Scientist: The target is an XRE family transcriptional regulator from Eubacteriales: MKLVPYGKRLIKLRGNRSQAEVAKAVGIATSTLGMYETEQRVPRDSTKIALAKYYKTTVQKIFLPKMSHKVT

The starting antibody Fv, numbered sequentially along each chain, is: VH: EVQLVESGGGLVQPGGSLRLSCAASGFTFSDYPIHWVRQAPGKGLEWVASIGPLTGGSSYADSVKGRFTISADTSKNTAYLQMNSLRAEDTAVYYCARDYTGDDDDGDDGASYFGYWGQGTLVTVSS VL: DIQMTQSPSSLSASVGDRVTITCRASQSISKYLAWYQQKPGKAPKLLIYSASSLASGVPSRFSGSRSGTDFTLTISSLQPEDFATYYCQQVYLLPFTFGQGTKVEIK

The two are predicted to dock like this:
Amino acid sequence: MKLVPYGKRLIKLRGNRSQAEVAKAVGIATSTLGMYETEQRVPRDSTKIALAKYYKTTVQKIFLPKMSHKVT
Amino acid sequence: EVQLVESGGGLVQPGGSLRLSCAASGFTFSDYPIHWVRQAPGKGLEWVASIGPLTGGSSYADSVKGRFTISADTSKNTAYLQMNSLRAEDTAVYYCARDYTGDDDDGDDGASYFGYWGQGTLVTVSS
Amino acid sequence: DIQMTQSPSSLSASVGDRVTITCRASQSISKYLAWYQQKPGKAPKLLIYSASSLASGVPSRFSGSRSGTDFTLTISSLQPEDFATYYCQQVYLLPFTFGQGTKVEIK
């Protein structure tokens, strides 16, 4: 199954802001945000909510699969 | 019980290659990053590489970029470190580690504290 | 890269002594610091995470504190099993970096 990459969506949402700026605003280490964006770590539900709130969007829009080719 | 077991270490000549394995059990392998940390004999600890097993997303220390490749096979609950173009300074005990998930009063901290370690595998690069 | 400078490099102490090891970060790392204990021939063991939080199963004689970029590991009453090398590690930025270690020897 090929999931829609939430890491790329996080990078796009961050835009021109630094990782440090966003990480500070949501209360995580800068390295942790970097690992979310490269999908080395999956955020806990509370962190997903904090990111969605910061970016003024929903957990679903960031983290849930969108229409894409699915292979399992 | 969380367990990590490294294997594949040995003696290799400079310029050679070696592949290390980190076999994981006792947790959902795809949920956690896996890290490689090395320790030269009598020296300190140096982070080498990290991987997210589900996606293969990875990061490397500058000292190994271009020579080492971290990978994971979720069907085998195993991470790998492919080491090419080995040098004498790569001589070390190589540990794999997983993030700590104990009670966290800080809630959403999510930082990578290395809570679980294997016992290590020795790599010796010598002519 | 963030440099972590530990002091002292080694120390000798008697059973029952209060032992303090310090670690200085070359820039702010907030609270994102861990302390590890490593005994000869063994893998490191996590003692402290988030600068001051005690990891599961670690004796309460171990504690951590932070003042700005200075971090301290304290052993309130040194025991014979505390002979080891101790490392700090910042996890604020990649690359993750360790201090050079502090060897604690029991007199």
């Amino acid at each position: 199954m090929k999931l829609v990459p939430y890491g790329k969506r996080l990078i796009k949402l961050r835009g021109n802001r630094s990782q440090a700026e966003v990480a500070k605003a949501v209360g995580i280490a800068t390295s942790t945000l970097g690992m979310y964006e490269t999908e080395q770590r999956v955020p806990r539900d509370s962190t997903k909510i904090a990111l969605a709130k910061y970016y003024k969007t929903t957990v679903q829009k960031i983290f849930l699969p969108k229409m894409s080719h699915k292979v399992t | 019980e969380v367990q990590l077991v490294e294997s594949g270490g040995g003696l290799v000549q400079p310029g050679g290659s070696l592949r290390l394995s980190c076999a994981a059990s006792g947790f959902t392998f795809s949920d956690y990053p896996i890290h490689w940390v090395r320790q030269a004999p009598g020296k300190g600890l140096e982070w080498v590489a990290s991987i997210g097993p589900l996606t293969g997303g990875s990061s490397y220390a500058d000292s190994v970029k271009g020579r080492f490749t971290i990978s994971a096979d979720t069907s085998k609950n195993t991470a790998y470190l492919q080491m090419n173009s080995l040098r004498a300074e790569d001589t070390a005990v190589y540990y794999c580690a997983r993030d700590y998930t104990g009670d966290d009063d800080d809630g959403d901290d999510g930082a990578s504290y290395f809570g679980y370690w294997g016992q290590g595998t020795l790599v010796t690069v010598s002519s | 890269d963030i440099q972590m400078t530990q002091s002292p490099s080694s120390l000798s102490a008697s059973v029952g002594d209060r032992v303090t090891i310090t670690c200085r970060a070359s820039q702010s790392i907030s609270k994102y610091l861990a302390w590890y204990q490593q005994k000869p021939g063994k893998a490191p063991k996590l003692l402290i995470y988030s600068a001051s939080s005690l990891a599961s199963g670690v004796p309460s004689r171990f504690s951590g504190s932070r003042s700005g970029t200075d971090f301290t590991l304290t052993i309130s009453s040194l025991q014979p099993e505390d002979f080891a090398t101790y490392y700090c590690q910042q996890v604020y930025l990649l690359p993750f970096t360790f201090g050079q270690g502090t060897k604690v020897e029991i007199k």

Colleague: All the structures and outcomes we discuss are computed, not measured.

Scientist: The first design combines VH P33R and G52F. Pro33 in CDR-H1 rests against the target's Arg41, while Gly52 in CDR-H2 grazes its Glu39 and Gln40. What happens?

Colleague: The pair is predicted to weaken binding, and no reliable pose emerges. Both additions may crowd the interface, and Arg33 could repel the target's Arg41.

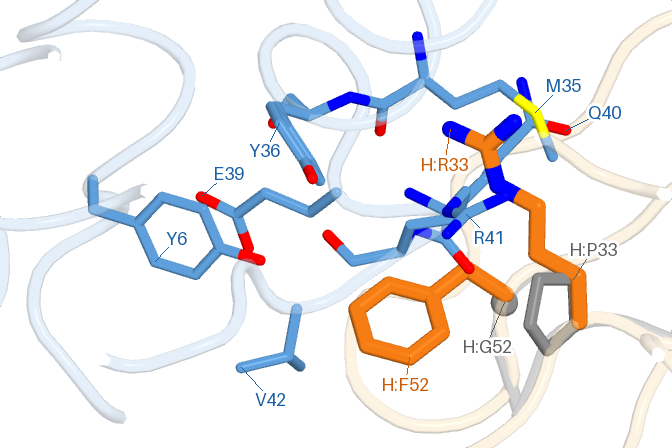
VH P33R and G52F near target Glu39, Gln40 and Arg41, with old side chains gray, new ones orange and target residues blue. These views use one predicted model apiece and draw its polar contacts as dashes; some don't hold up in repeat predictions, and the text doesn't count them.

Scientist: Back on the starting design, what about VH G57T and G107L? Gly57 in CDR-H2 brushes target Thr38 and Gln40; Gly107 in CDR-H3 has no lasting contact.

Colleague: The calculation disfavors them and leaves the pose uncertain. Replacing glycine restricts the backbone, which might disturb either loop.

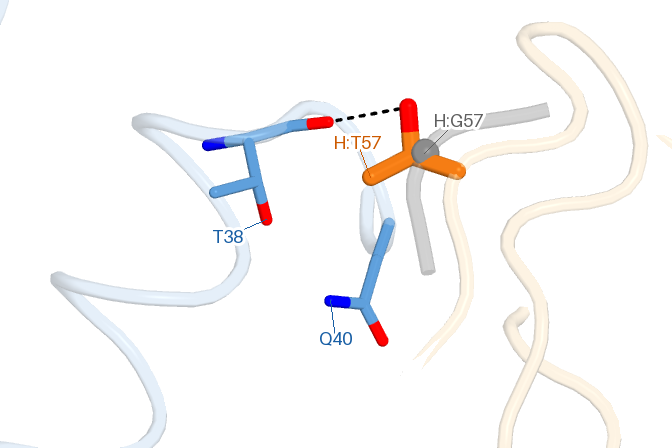
VH G57T with target Thr38 and Gln40.

Scientist: And VH P33F alone, replacing the proline that lies against target Arg41?

Colleague: That is expected to be a weaker binder, with no dependable pose. Phenylalanine is uncharged, so bulk or the loss of proline's rigidity could explain both this result and the one with arginine.

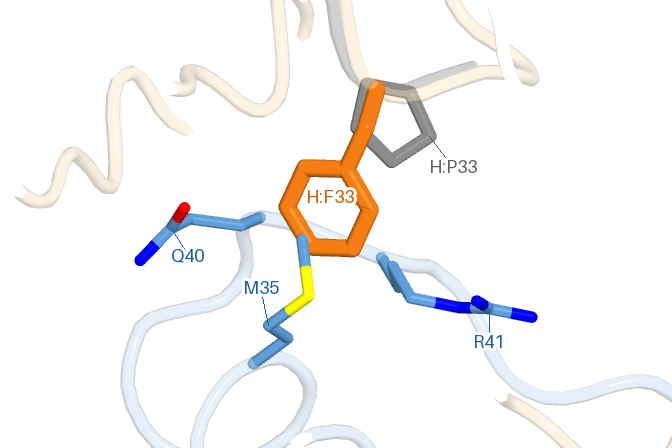
VH P33F with target Met35, Gln40 and Arg41.

Scientist: Suppose VH G52F comes with S58K, also in CDR-H2. Gly52 skims target Glu39 and Gln40, and Ser58 only just reaches Gln40.

Colleague: Predicted binding weakens, and the complex cannot be placed with confidence. Phenylalanine may lack room at 52, though it always appears with another replacement.

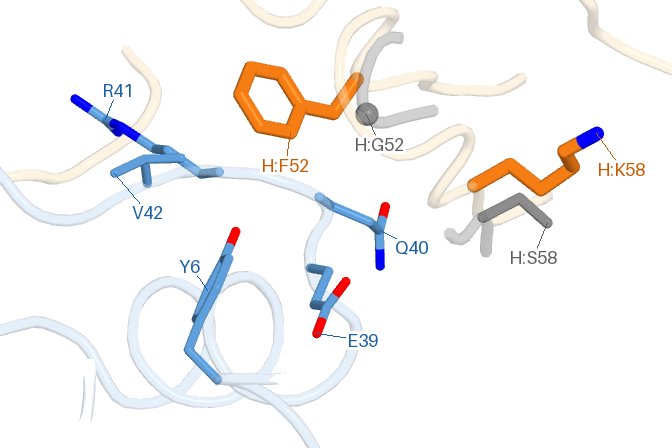
VH G52F and S58K with target Glu39, Gln40 and Arg41.

Scientist: How about VH G52R and G57R, at the two glycines lightly touching target Thr38, Glu39 and Gln40?

Colleague: This design is disfavored, and its pose is unresolved. Although Glu39 offers an opposite charge, two arginines may be too much for a loop lying so near the target.

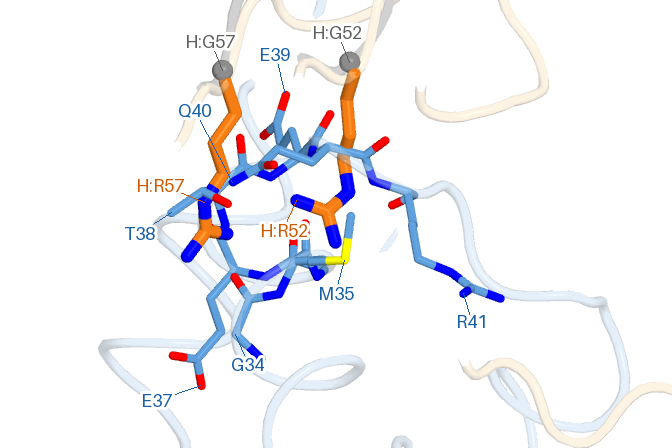
VH G52R and G57R with target Thr38, Glu39, Gln40 and Arg41.

Scientist: Next come VH S59T and G107P. Ser59 in CDR-H2 hydrogen-bonds to target Gln40, while Gly107 holds nothing steadily.

Colleague: Predicted binding is about the same, so the starting design stays. Thr59 merely brushes Gln40, and Pro107 grazes target Arg44. Either both are tolerated or their effects cancel.

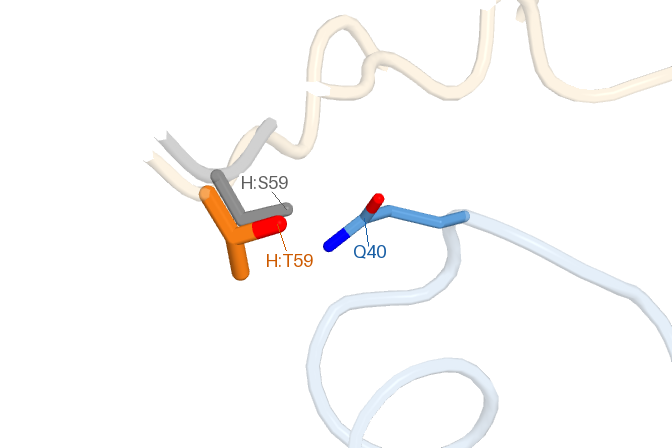
VH S59T with target Gln40.

Scientist: What do VL L94Y and F96V do in CDR-L3? Leu94 has slight contact with target Ser31, and Phe96 sits against Ser31 and Met35.

Colleague: They are predicted to weaken binding, with no trustworthy pose. Valine may leave a gap where the ring covered the target's helix, or tyrosine may intrude.

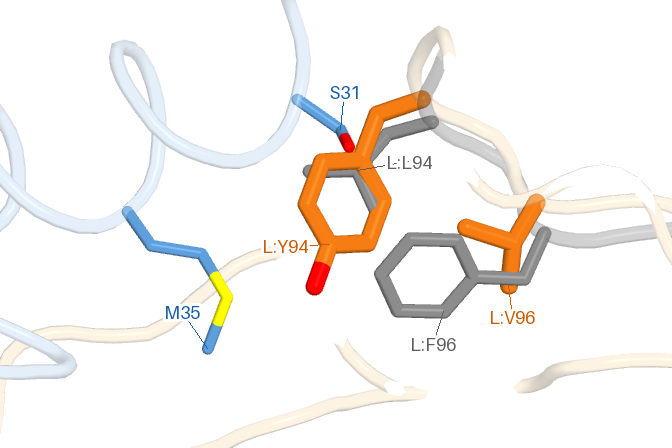
VL L94Y and F96V with target Ser31 and Met35.

Scientist: Take VH S59I and G107V, changing the serine bonded to target Gln40 and the glycine without a steady partner.

Colleague: The calculation disfavors this pair and settles on no clear pose. Isoleucine is bulky and nonpolar, perhaps a poor neighbor for glutamine's amide, but Val107 could also be responsible.

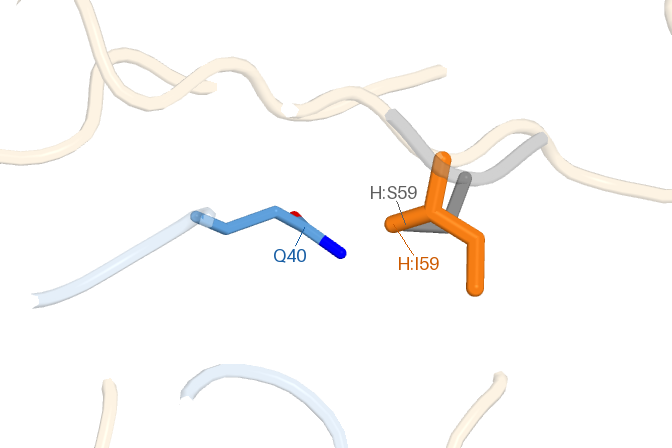
VH S59I with target Gln40.

Scientist: What of VH S112V with VL Y32S? Ser112 in CDR-H3 hydrogen-bonds to target Arg41, and Tyr32 in CDR-L1 covers target Ile28 and Ala29.

Colleague: A weaker binder is expected, its placement uncertain. Valine lacks the hydroxyl and serine lacks the ring, so either loss could matter.

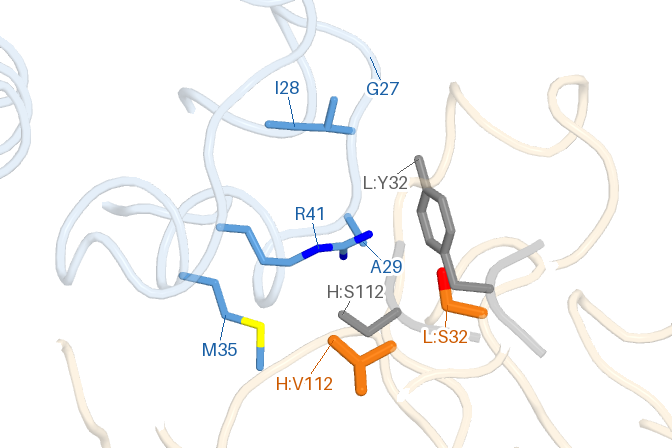
VH S112V and VL Y32S with target Ile28, Ala29 and Arg41.

Scientist: Now VH Y100R and A111G, both in CDR-H3. Tyr100 has no consistent contact, and Ala111 bonds to target Arg41 through its backbone.

Colleague: These are predicted to strengthen binding, giving the best design so far. Gly111 keeps the backbone bond, and Arg100 hydrogen-bonds to the backbone of target Val42. That added link may outweigh having a positive charge near Arg41, though glycine's flexibility could also contribute.

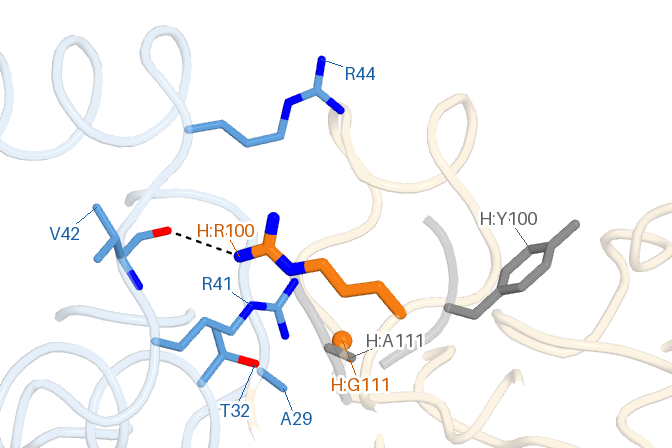
VH Y100R and A111G with target Arg41, Val42 and Arg44.

Scientist: On that new base, what about VH S59V and D105E? Ser59 bonds to target Gln40, and Asp105 in CDR-H3 grazes target Arg44.

Colleague: Both are dropped, as the calculation disfavors the design. Val59 makes no lasting contact, Glu105 still only grazes Arg44, and VL Tyr92 stops packing against target Thr30. Losing the polar group at 59 is a plausible cause.

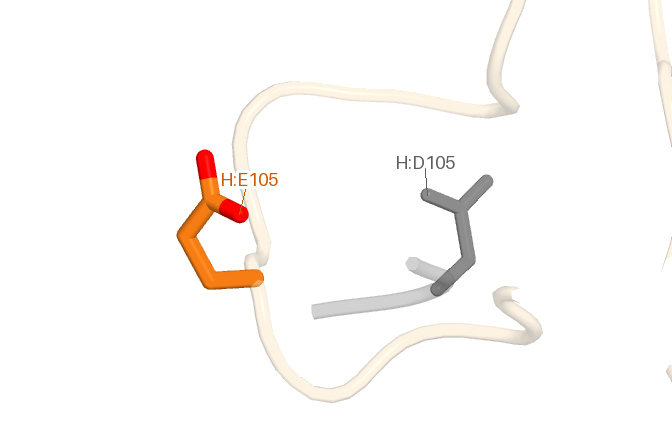
A close-up of VH D105E.

Scientist: Consider VH G57S and D106E. Gly57 skims target Thr38 and Gln40, while the backbone of Asp106 in CDR-H3 bonds to target Arg44.

Colleague: This is expected to be a much stronger binder and becomes the best design so far. Ser57 hydrogen-bonds to the backbone of Thr38. Glu106 lies against Arg44 and bonds to target Ser46, and the backbone of VH Asp108 gains a bond to target Arg41. Serine may fit where larger side chains struggle, and glutamate reaches farther than aspartate, but their contributions cannot be separated.

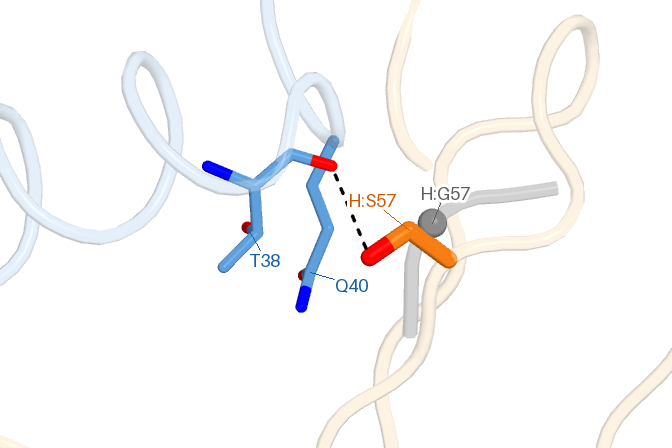
VH G57S with target Thr38 and Gln40.

Scientist: Keeping those, what does VH R100S do? Arg100 now lies against target Arg41 and Arg44, sharing their charge, and bonds to the backbone of Val42.

Colleague: It is predicted to weaken binding sharply, so arginine stays. Ser100 scarcely reaches Arg41. VH Asp99 loses its salt bridge to that arginine, Asp108 loses its backbone bond to it, and Pro33 leaves target Met35. New contacts from VH Ser50, VH Ser112 and VL Phe96 do not compensate. Arg100 probably helps organize the loop, with nearby acidic residues offsetting its charge.

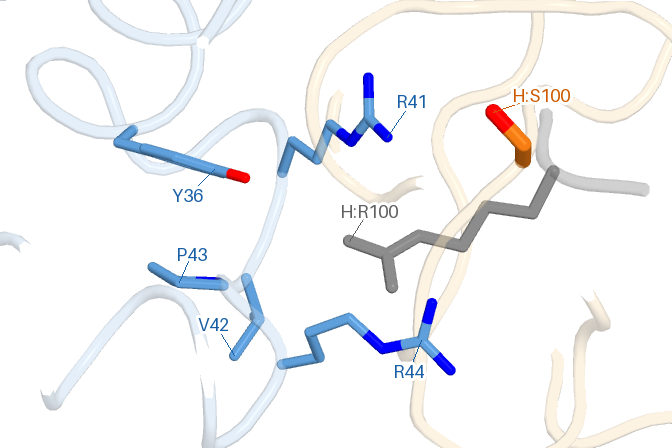
VH R100S with target Arg41, Val42 and Arg44.

Scientist: What about VH I51L and T55K in CDR-H2? Ile51 brushes target Gln40; Thr55 rests on target Glu39 and bonds to its backbone.

Colleague: The calculation strongly disfavors them and offers no convincing pose. Lysine complements glutamate's charge, but probably cannot reproduce threonine's short backbone bond. Leu51 may share the blame.

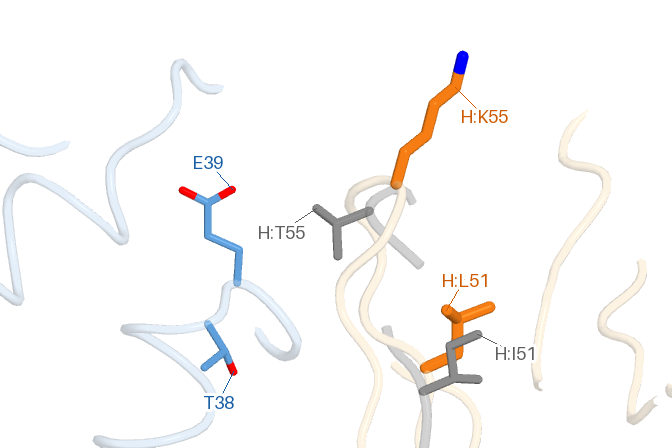
VH I51L and T55K with target Thr38 and Glu39.

Scientist: And VH I51L with S59Q? Ile51 lightly touches target Gln40, and Ser59 hydrogen-bonds to it.

Colleague: Weaker binding is predicted. Leu51 has no steady contact, Gln59 just skims target Thr38 and Gln40, and VH Asp108 loses its bond to target Arg41. Glutamine may be too long to stand in for serine, though the leucine again clouds the cause.

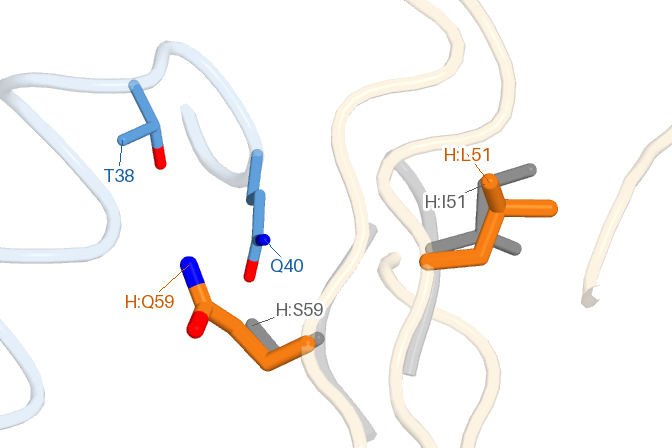
VH I51L and S59Q with target Thr38 and Gln40.

Scientist: How does VL Y92M fare? Tyr92 in CDR-L3 lies against target Ala29 and Thr30, hydrogen-bonds to Thr30, and makes backbone bonds with Thr30 and Ser31.

Colleague: It is favored by the calculation, making this the best design so far. Met92 keeps the backbone bonds and the packing against Ala29, while giving up tyrosine's side-chain contacts with Thr30. A flexible side chain may fit more easily, but the contacts alone do not explain the gain.

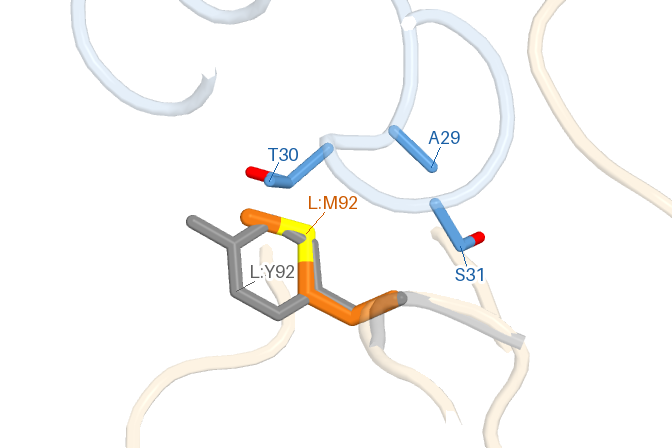
VL Y92M with target Ala29, Thr30 and Ser31.

Scientist: From there, what about VH D99E and G110I in CDR-H3? Asp99 forms a salt bridge with target Arg41, and Gly110's backbone bonds to target Ala29 and Thr32.

Colleague: A far weaker binder is expected. Glu99 keeps the salt bridge and packs against Arg41, but Ile110 loses both backbone bonds and only grazes Arg41. VH Arg100 also loses its contacts with Arg41 and Val42. Isoleucine may push the loop away, or the longer glutamate may displace its neighbor.

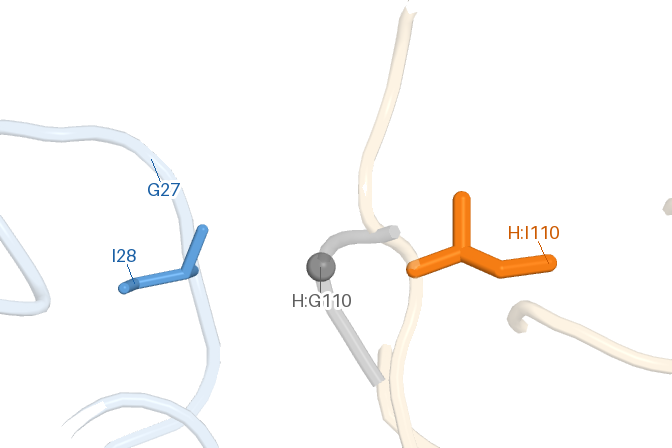
VH G110I with target Gly27 and Ile28.

Scientist: Which design is best overall?

Colleague: The one carrying VH G57S, Y100R, D106E and A111G with VL Y92M. It has a confidently modelled interface and is predicted to bind far more strongly than the start. Its sequence is: VH: EVQLVESGGGLVQPGGSLRLSCAASGFTFSDYPIHWVRQAPGKGLEWVASIGPLTGSSSYADSVKGRFTISADTSKNTAYLQMNSLRAEDTAVYYCARDRTGDDDEGDDGGSYFGYWGQGTLVTVSS VL: DIQMTQSPSSLSASVGDRVTITCRASQSISKYLAWYQQKPGKAPKLLIYSASSLASGVPSRFSGSRSGTDFTLTISSLQPEDFATYYCQQVMLLPFTFGQGTKVEIK

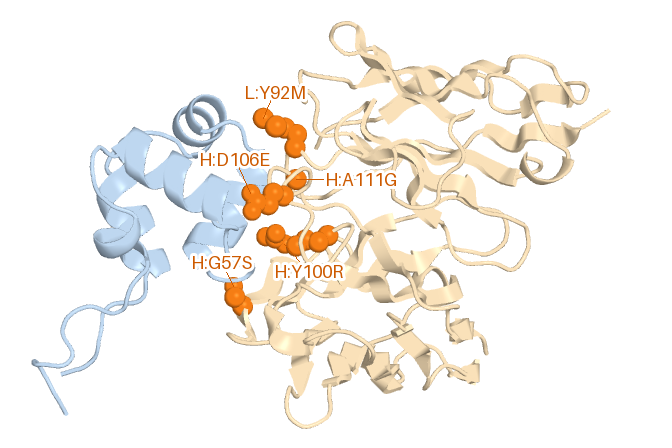
The final complex, with the target pale blue, the binder pale orange and side chains differing from the start as orange spheres.

Scientist: So what does this target want from a binder?

Colleague: The predictions favor an acidic, glycine-rich CDR-H3 around the target's Arg41 and Arg44. VH Asp99 and Asp109 form salt bridges with Arg41, and Asp109 also bonds to target Tyr36 and Thr47. VH Arg100 is much preferred to serine despite its charge, while Gly110 and Gly111 bond through their backbones. Glu106 arrives with a favored pair but has no steady contact in the final model, so its role is uncertain.

Along target Thr38 to Gln40, they favor small hydroxyl side chains: VH Thr55, Ser57 and Ser59, with threonine apparently tolerated at 59. Compact VH Pro33 suits the spot against target Met35 and Arg41. At target Ile28 to Ser31, they favor packing from VL Tyr32, Met92, Leu93 and Phe96, with backbone bonds from Val91 and Met92.

The calculations argue against bulk at VH 33. Less certainly, because these replacements come in pairs, they disfavor large side chains at VH 52, 55, 57 and 110, nonpolar or long ones at VH 59, and shrinking the aromatics at VL 32 and 96.